Q: How does this 73-residue minibinder sit on its target, an archaeal methyltransferase small domain-containing protein?

Target: MLRDFYRGVEVLICPGVYHPAEDTYLLVDGVMDHLPPGEGRSFLEVGSGTGMVTVAAALRGYSVHFCDLNPRAVLCTRENLRRAGLEGEEIDPEEFFEGEGGAYDVIVFNPPYLPGRVEGEEWERLALEGGGPRGRGVIERFLRALPGQMGRSSVALLILSSLNSPSEIKEVHPELSFEILKNLTMGLETLYLVEIRAVGEHFSTIQR

Starting binder: DELERYRAAGYAYRGKRVAIFFLENDVPRDPDAAREVIRRVRDFFAARMSPKYAERFGRSLERLLEEYLRRLA

Here is the predicted structure of the unmutated complex.
Amino acid sequence: MLRDFYRGVEVLICPGVYHPAEDTYLLVDGVMDHLPPGEGRSFLEVGSGTGMVTVAAALRGYSVHFCDLNPRAVLCTRENLRRAGLEGEEIDPEEFFEGEGGAYDVIVFNPPYLPGRVEGEEWERLALEGGGPRGRGVIERFLRALPGQMGRSSVALLILSSLNSPSEIKEVHPELSFEILKNLTMGLETLYLVEIRAVGEHFSTIQR
Amino acid sequence: DELERYRAAGYAYRGKRVAIFFLENDVPRDPDAAREVIRRVRDFFAARMSPKYAERFGRSLERLLEEYLRRLA
Repeated sequence: MLRDFYRGVEVLICPGVYHPAEDTYLLVDGVMDHLPPGEGRSFLEVGSGTGMVTVAAALRGYSVHFCDLNPRAVLCTRENLRRAGLEGEEIDPEEFFEGEGGAYDVIVFNPPYLPGRVEGEEWERLALEGGGPRGRGVIERFLRALPGQMGRSSVALLILSSLNSPSEIKEVHPELSFEILKNLTMGLETLYLVEIRAVGEHFSTIQR
Repeated sequence: DELERYRAAGYAYRGKRVAIFFLENDVPRDPDAAREVIRRVRDFFAARMSPKYAERFGRSLERLLEEYLRRLA
């Protein structure tokens, strides 16, 4: 079984599950370096994959929740939590995207963000294909759902690519504030670790 | 070794998609700009592969560049 290791987190890379990469590590850095201690706080990872970020949050004391459209990723995340002696709760992705569940203290997402069509198996397309000429389709679905999952003091961490034109994304979401916490230049592309908060009265009053 | 192959395939795919994106959207129809796109993509991703996979990736990018330059002529 293939394995990966980053900053004290070890995960199995399960068959048919997207492996950790630079964007995964950047999000782990966000959890490790930019979030408060997790005790008494809830955490949701959308698109958990191997669960590396979810495991990192659980190690910091968060009550972790996770979801992924790929059922193999859900099983992989659960196994990696179990191997680390940690617990977590699977949620239905539809609960996040279509429902008005209670707020989480922290929400993280490493979205599929590549522009254009991705060739390959369905799980590869789910992991990589962002939708549209700037790769913003899945990102925009997430951002539309996000305020309903955040309370007044909630924070979201999102990976964006320079290919997505983050400034244009910010312009169409006045209900959210965006702050770049860290970036990583990958040749012609820059990855951004972005902190998002709900502004005004655009937050949920139900706490998870 | 299997992880190395997996990662090399991922890097090659990502690099090719990034190159296509810039050649089609953010680079004027200019042979020197196209060569620079290819060079920057190659340099970044090939450094993260073993020599065997880096060489295959480099040839794939050169074919992409040749096709693009042919369309400019």

A: The structures and binding outcomes here are all computed, not measured. On the binder's first helix, Tyr11 hydrogen-bonds to target Glu22, Arg14 pairs with target Glu189, and Phe21 and Phe22 rest against target Leu163. Its second helix covers target Met186, Gly187 and Leu188. Each candidate is built on, and compared with, the best design so far: the incumbent.

Q: Should E2R+L3F+Y13F bind worse than the starting design?

A: Yes, it is predicted to bind worse. Originally, binder Glu2 contacts target Leu2, binder Leu3 grazes that region, and binder Tyr13 lies against target Val118 and Leu128. The candidate cannot be placed reliably, and no single edit can be blamed.

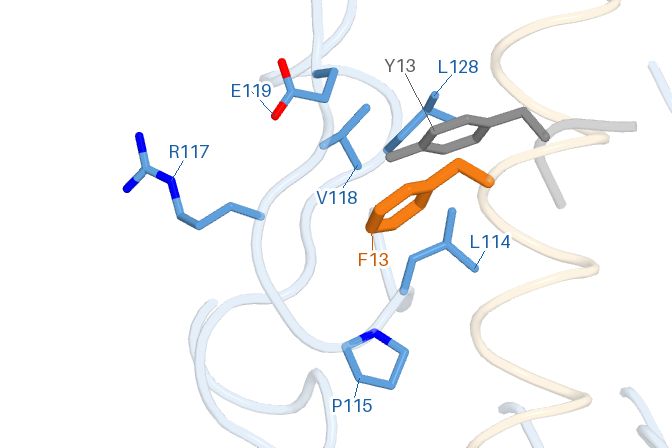
Y13F near target Val118 and Leu128, with the old side chain gray, the new one orange and target residues blue. Dashes in these pictures mark polar contacts in a single prediction; only those that persist from model to model count as bonds in the text.

Q: Does F45Q make the binder less effective?

A: Yes, less effective in the prediction. Binder Phe45, on the second helix, only brushes target Met186, and the glutamine version has no dependable pose. So light a contact explains little; perhaps the ring supports the binder's own fold.

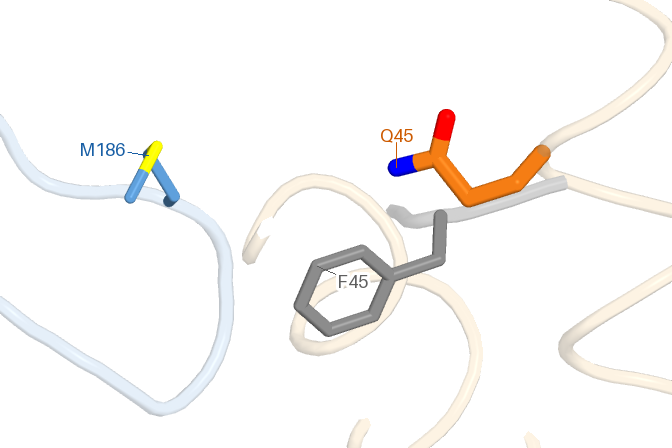
F45Q beside target Met186.

Q: Is R14M+F21Q+F22Y an improvement?

A: No, a predicted step backward, with uncertain placement. Methionine cannot reproduce binder Arg14's salt bridge to target Glu189. The other edits add polarity where binder Phe21 meets target Pro115, Arg134 and Leu163, and binder Phe22 meets target Leu163 and Leu188. Any of these could contribute.

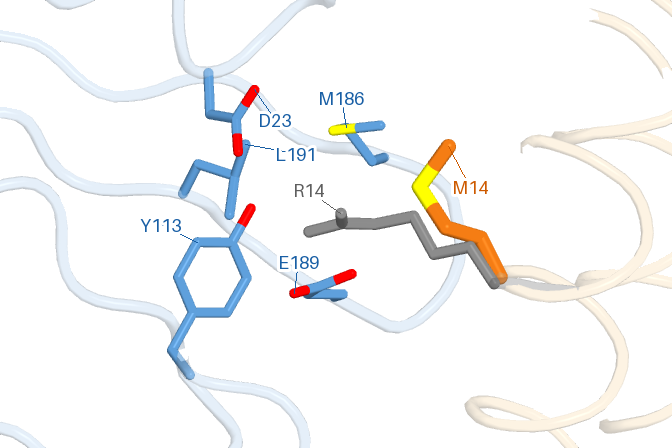
R14M, laid onto the earlier pose, near target Tyr113 and Glu189.

Q: Should R14K bind worse than the incumbent?

A: Yes, weaker binding is expected. Binder Arg14 pairs with target Glu189 while also touching and hydrogen-bonding to target Tyr113. Lysine keeps the charge but yields no trustworthy pose, suggesting that arginine's reach and flat, hydrogen-bonding tip matter.

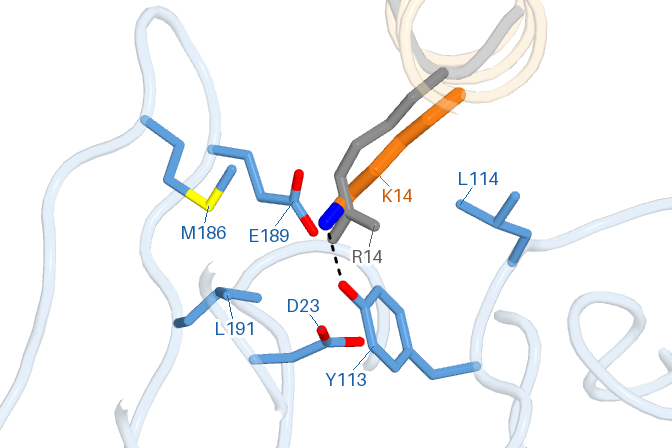
R14K near target Asp23, Tyr113 and Glu189.

Q: Does Y6Q+Y13R+I20R make the binder less effective?

A: No, it is predicted to be far more effective, and becomes the incumbent. Binder position 6 trades contact with target Leu2 for a hydrogen bond and packing with target His19. Binder Arg13 keeps tyrosine's contact with target Val118, gives up Leu128, hydrogen-bonds to the target's Glu119 backbone and forms a salt bridge with its Glu124. Positive charge plausibly suits this acidic patch. Binder position 20 has no steady contact before or after, while binder Arg14 gains target Met186 and binder Arg17 gains target Val118. The credit belongs to the combination.

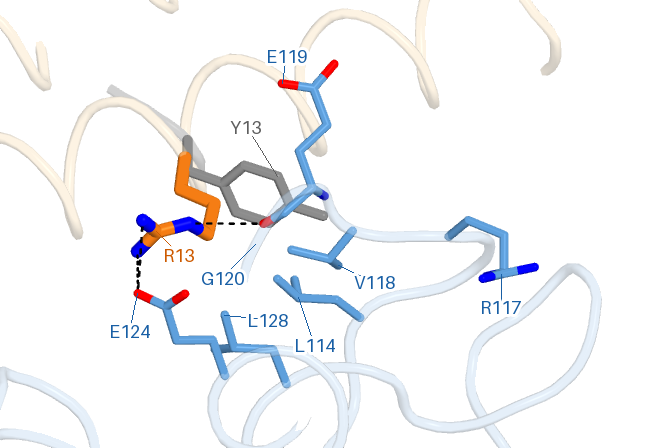
Y13R among target Val118, Glu119 and Glu124.

Q: Is R40F an improvement on this incumbent?

A: No, a large predicted step backward. Binder Arg40 lies against target Leu188, and with phenylalanine the complex is unresolved. A ring might seem suited to leucine, so the contact alone does not explain the loss.

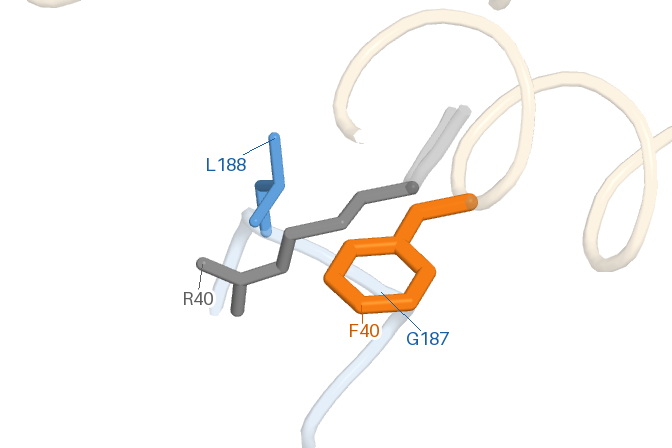
R40F beside target Gly187 and Leu188.

Q: Should F21V+F44I+R48N bind worse?

A: Yes, far worse by prediction, with no reliable arrangement. Smaller, branched side chains replace binder Phe21, against target Pro115, Arg134 and Leu163, and binder Phe44, against target Met186 and Gly187. Asparagine also lacks the charge for binder Arg48's salt bridge to target Glu22. These possible costs cannot be separated.

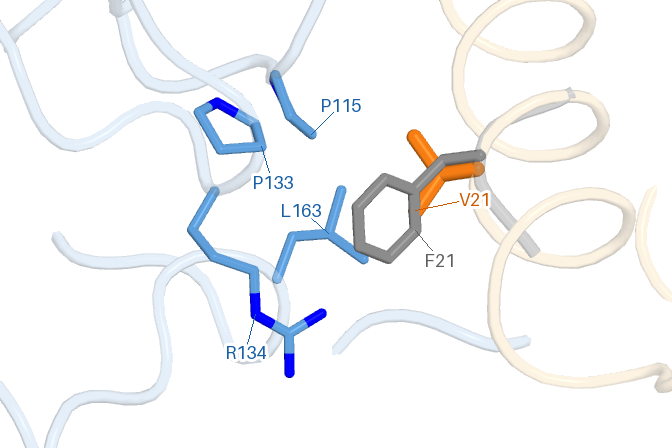
F21V, laid onto the earlier pose, near target Pro115, Arg134 and Leu163.

Q: Does E2W make the binder less effective?

A: Yes, less effective as modelled. Binder Glu2 touches target Leu2, whereas tryptophan meets target Pro15. Binder Arg7 and Tyr11 gain target His19, and binder Arg13 gains target Gly120. However, binder Gln6 loses its hold on target His19, and binder Arg7 its salt bridge to target Asp4. The new packing apparently fails to repay those polar contacts.

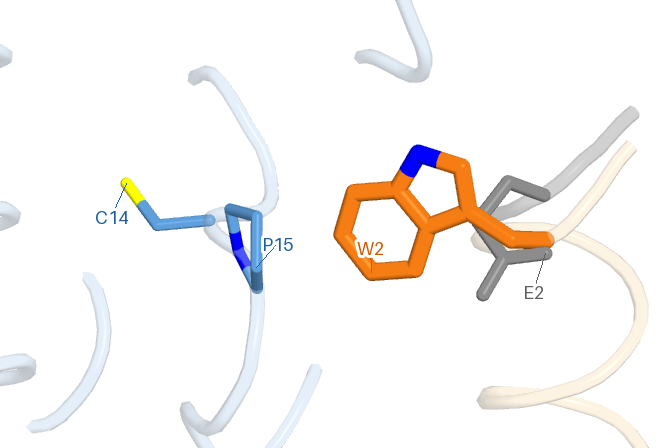
E2W near target Cys14 and Pro15, with the old binder laid onto the new pose.

Q: Is E2D+L3A+Y11A an improvement?

A: No, the prediction is a large step backward. Binder Ala3 still touches target Leu2, but binder Asp2 no longer does. Removing binder Tyr11's ring ends its hydrogen bond and packing with target Glu22, and binder Arg13 slips off target Val118. The tyrosine is a plausible cause, though it is not isolated.

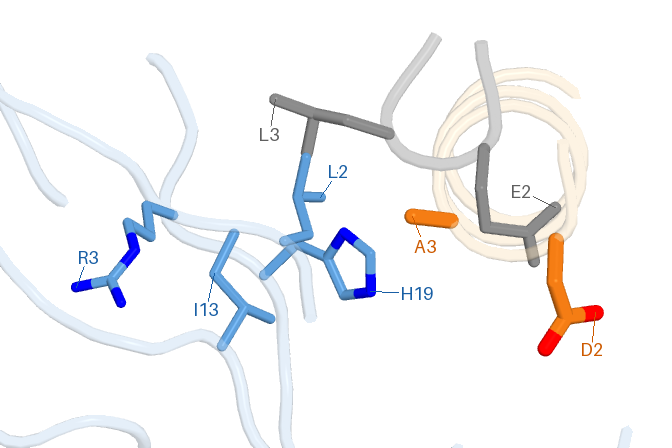
E2D+L3A near target Leu2, Arg3 and Ile13.

Q: Should Y11Q+R13M+R17K bind worse?

A: Yes, it is expected to bind far worse. In the incumbent, binder Tyr11 holds target Glu22, binder Arg13 pairs with target Glu124, and binder Arg17 hydrogen-bonds to the backbone of target Pro115 and Arg117. Methionine cannot make that salt bridge, but without a credible pose the other contacts' fate is unknown.

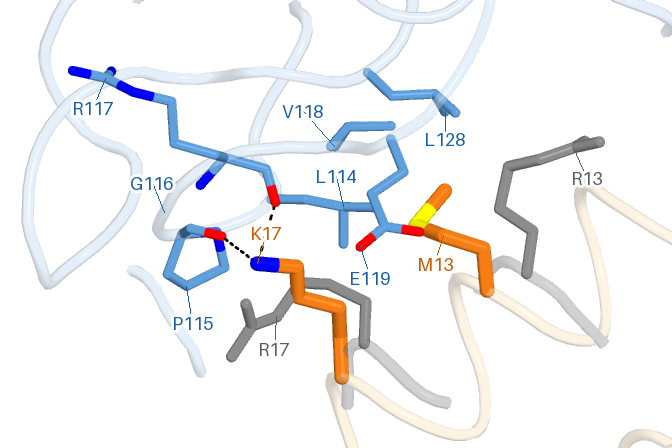
R13M+R17K near target Pro115, Arg117, Val118 and Glu119.

Q: Does R14M+V18L+R40H make the binder less effective?

A: Yes, far less effective in the prediction, and its placement is unclear. Binder Arg14's charge is removed beside target Glu189, binder Val18 is enlarged where it skims target Leu163 and Glu189, and binder Arg40 is replaced beside target Leu188. This fits both arginines' earlier sensitivity without singling out either.

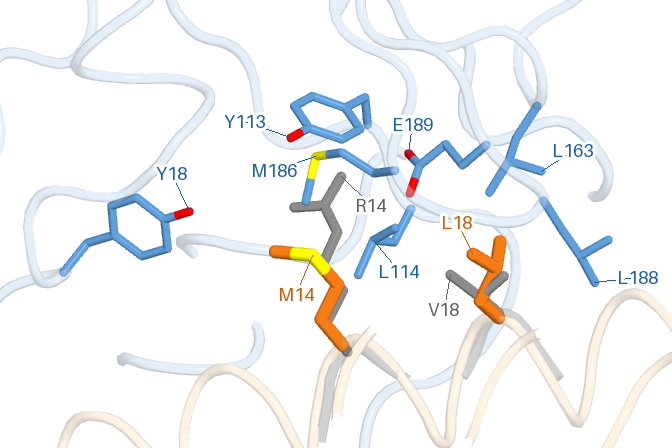
R14M+V18L, laid onto the earlier pose, near target Tyr113, Leu163 and Glu189.

Q: Is F44W an improvement?

A: Yes, a predicted improvement, and it is carried forward. Binder Trp44 keeps phenylalanine's contacts with target Met186 and Gly187, reaches target Glu22 and hydrogen-bonds to the backbone of target Thr185. The larger ring, with its hydrogen-bond donor, seems to outweigh the loss of binder Arg48's salt bridge to target Glu22.

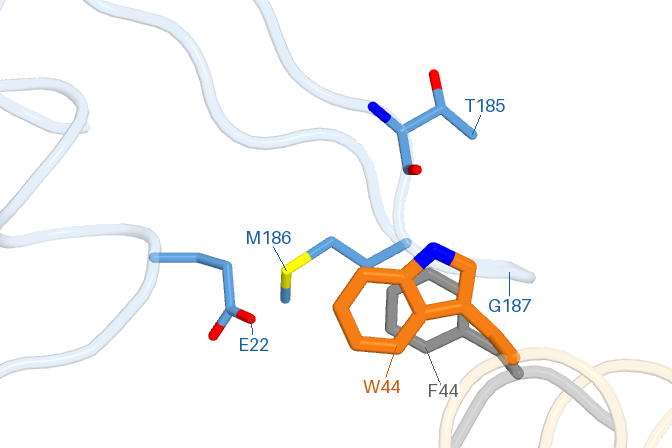
F44W among target Glu22, Thr185, Met186 and Gly187.

Q: Should R17A bind worse than this incumbent?

A: No, it is predicted to bind better, and is kept. Binder Arg17 rests on target Leu114 and Val118 and hydrogen-bonds to the target's Arg117 backbone; alanine hardly reaches that loop. Meanwhile, binder Arg20 gains a salt bridge to target Glu119. Removing a bulky positive neighbor one helical turn away may free it to do so.

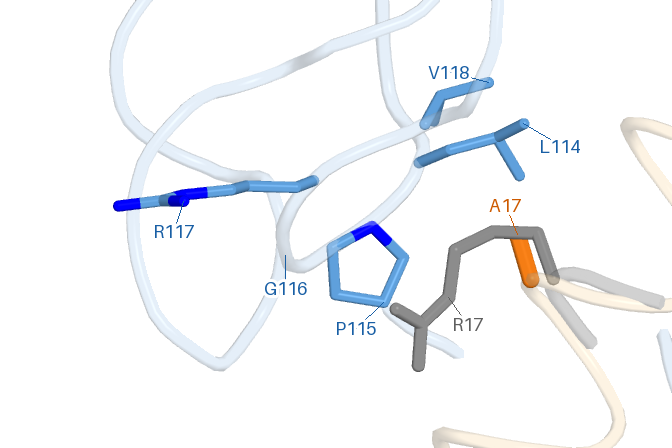
R17A near target Leu114, Arg117 and Val118.

Q: Does Q6I make the binder less effective?

A: No, about equally effective as computed, so the incumbent stays. Isoleucine retains binder Gln6's packing against target His19 without the hydrogen bond, and binder Leu3 loses contact with target Leu2. That hydrogen bond appears dispensable.

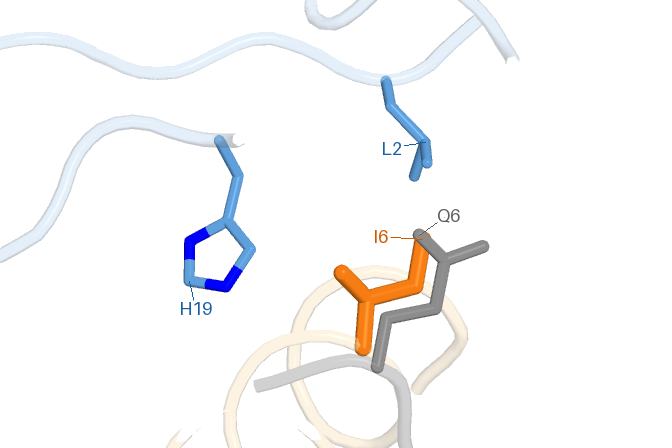
Q6I near target Leu2 and His19.

Q: Is R7Y+R20N+W44M an improvement?

A: No, a predicted step backward. Binder Arg7 by now only grazes the target, whereas tyrosine contacts target Leu2, Ile13 and His19, and binder Gln6 gains hydrogen bonds to the target backbone. But binder Asn20 loses the salt bridge to target Glu119, and binder Met44 keeps target Met186 and Gly187 while losing Glu22. Binder Glu2, Tyr11 and Val41 also lose packing. Together, the losses seem to outweigh the gains.

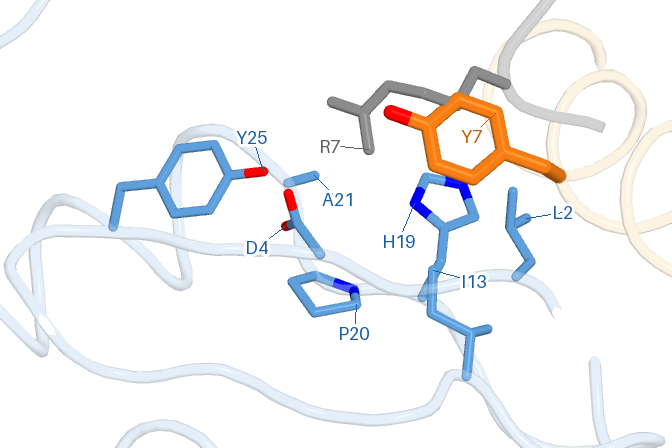
R7Y near target Leu2, Ile13 and His19.

Q: Which design ranks highest overall?

A: The one carrying Y6Q+Y13R+R17A+I20R+F44W, which has a confidently modelled interface and is predicted to bind far better than the start.

Its sequence: DELERQRAAGYARRGKAVARFFLENDVPRDPDAAREVIRRVRDWFAARMSPKYAERFGRSLERLLEEYLRRLA

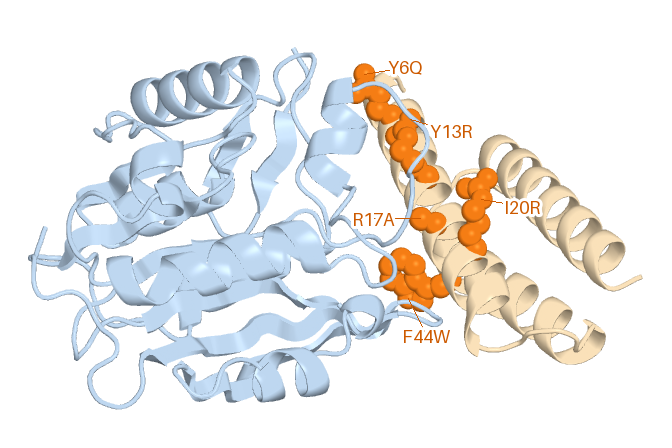
The whole final complex, target pale blue and binder pale orange, with side chains that differ from the start as orange spheres.

Q: What does this target want from a binder?

A: The predictions favor a first helix that presents positive charges to acidic residues: binder Arg13 to target Glu124, binder Arg14 to target Asp23 and Glu189, and binder Lys16 and Arg20 to target Glu119. In that setting, binder position 17 does better with alanine than arginine, while position 6 accepts glutamine or isoleucine against target His19.

They also favor tryptophan at binder position 44, spanning target Glu22, Met186 and Gly187. The best design keeps binder Tyr11 on target Glu22 and binder Phe21 and Phe22 around target Leu163, though those rings are only ever changed alongside other edits. Binder Val37, Arg40 and Val41 surround target Leu188.

On the binder, the predictions argue most directly against lysine at 14, phenylalanine at 40, glutamine at 45 and tryptophan at 2, and more tentatively against shrinking the rings at 11, 21 and 44.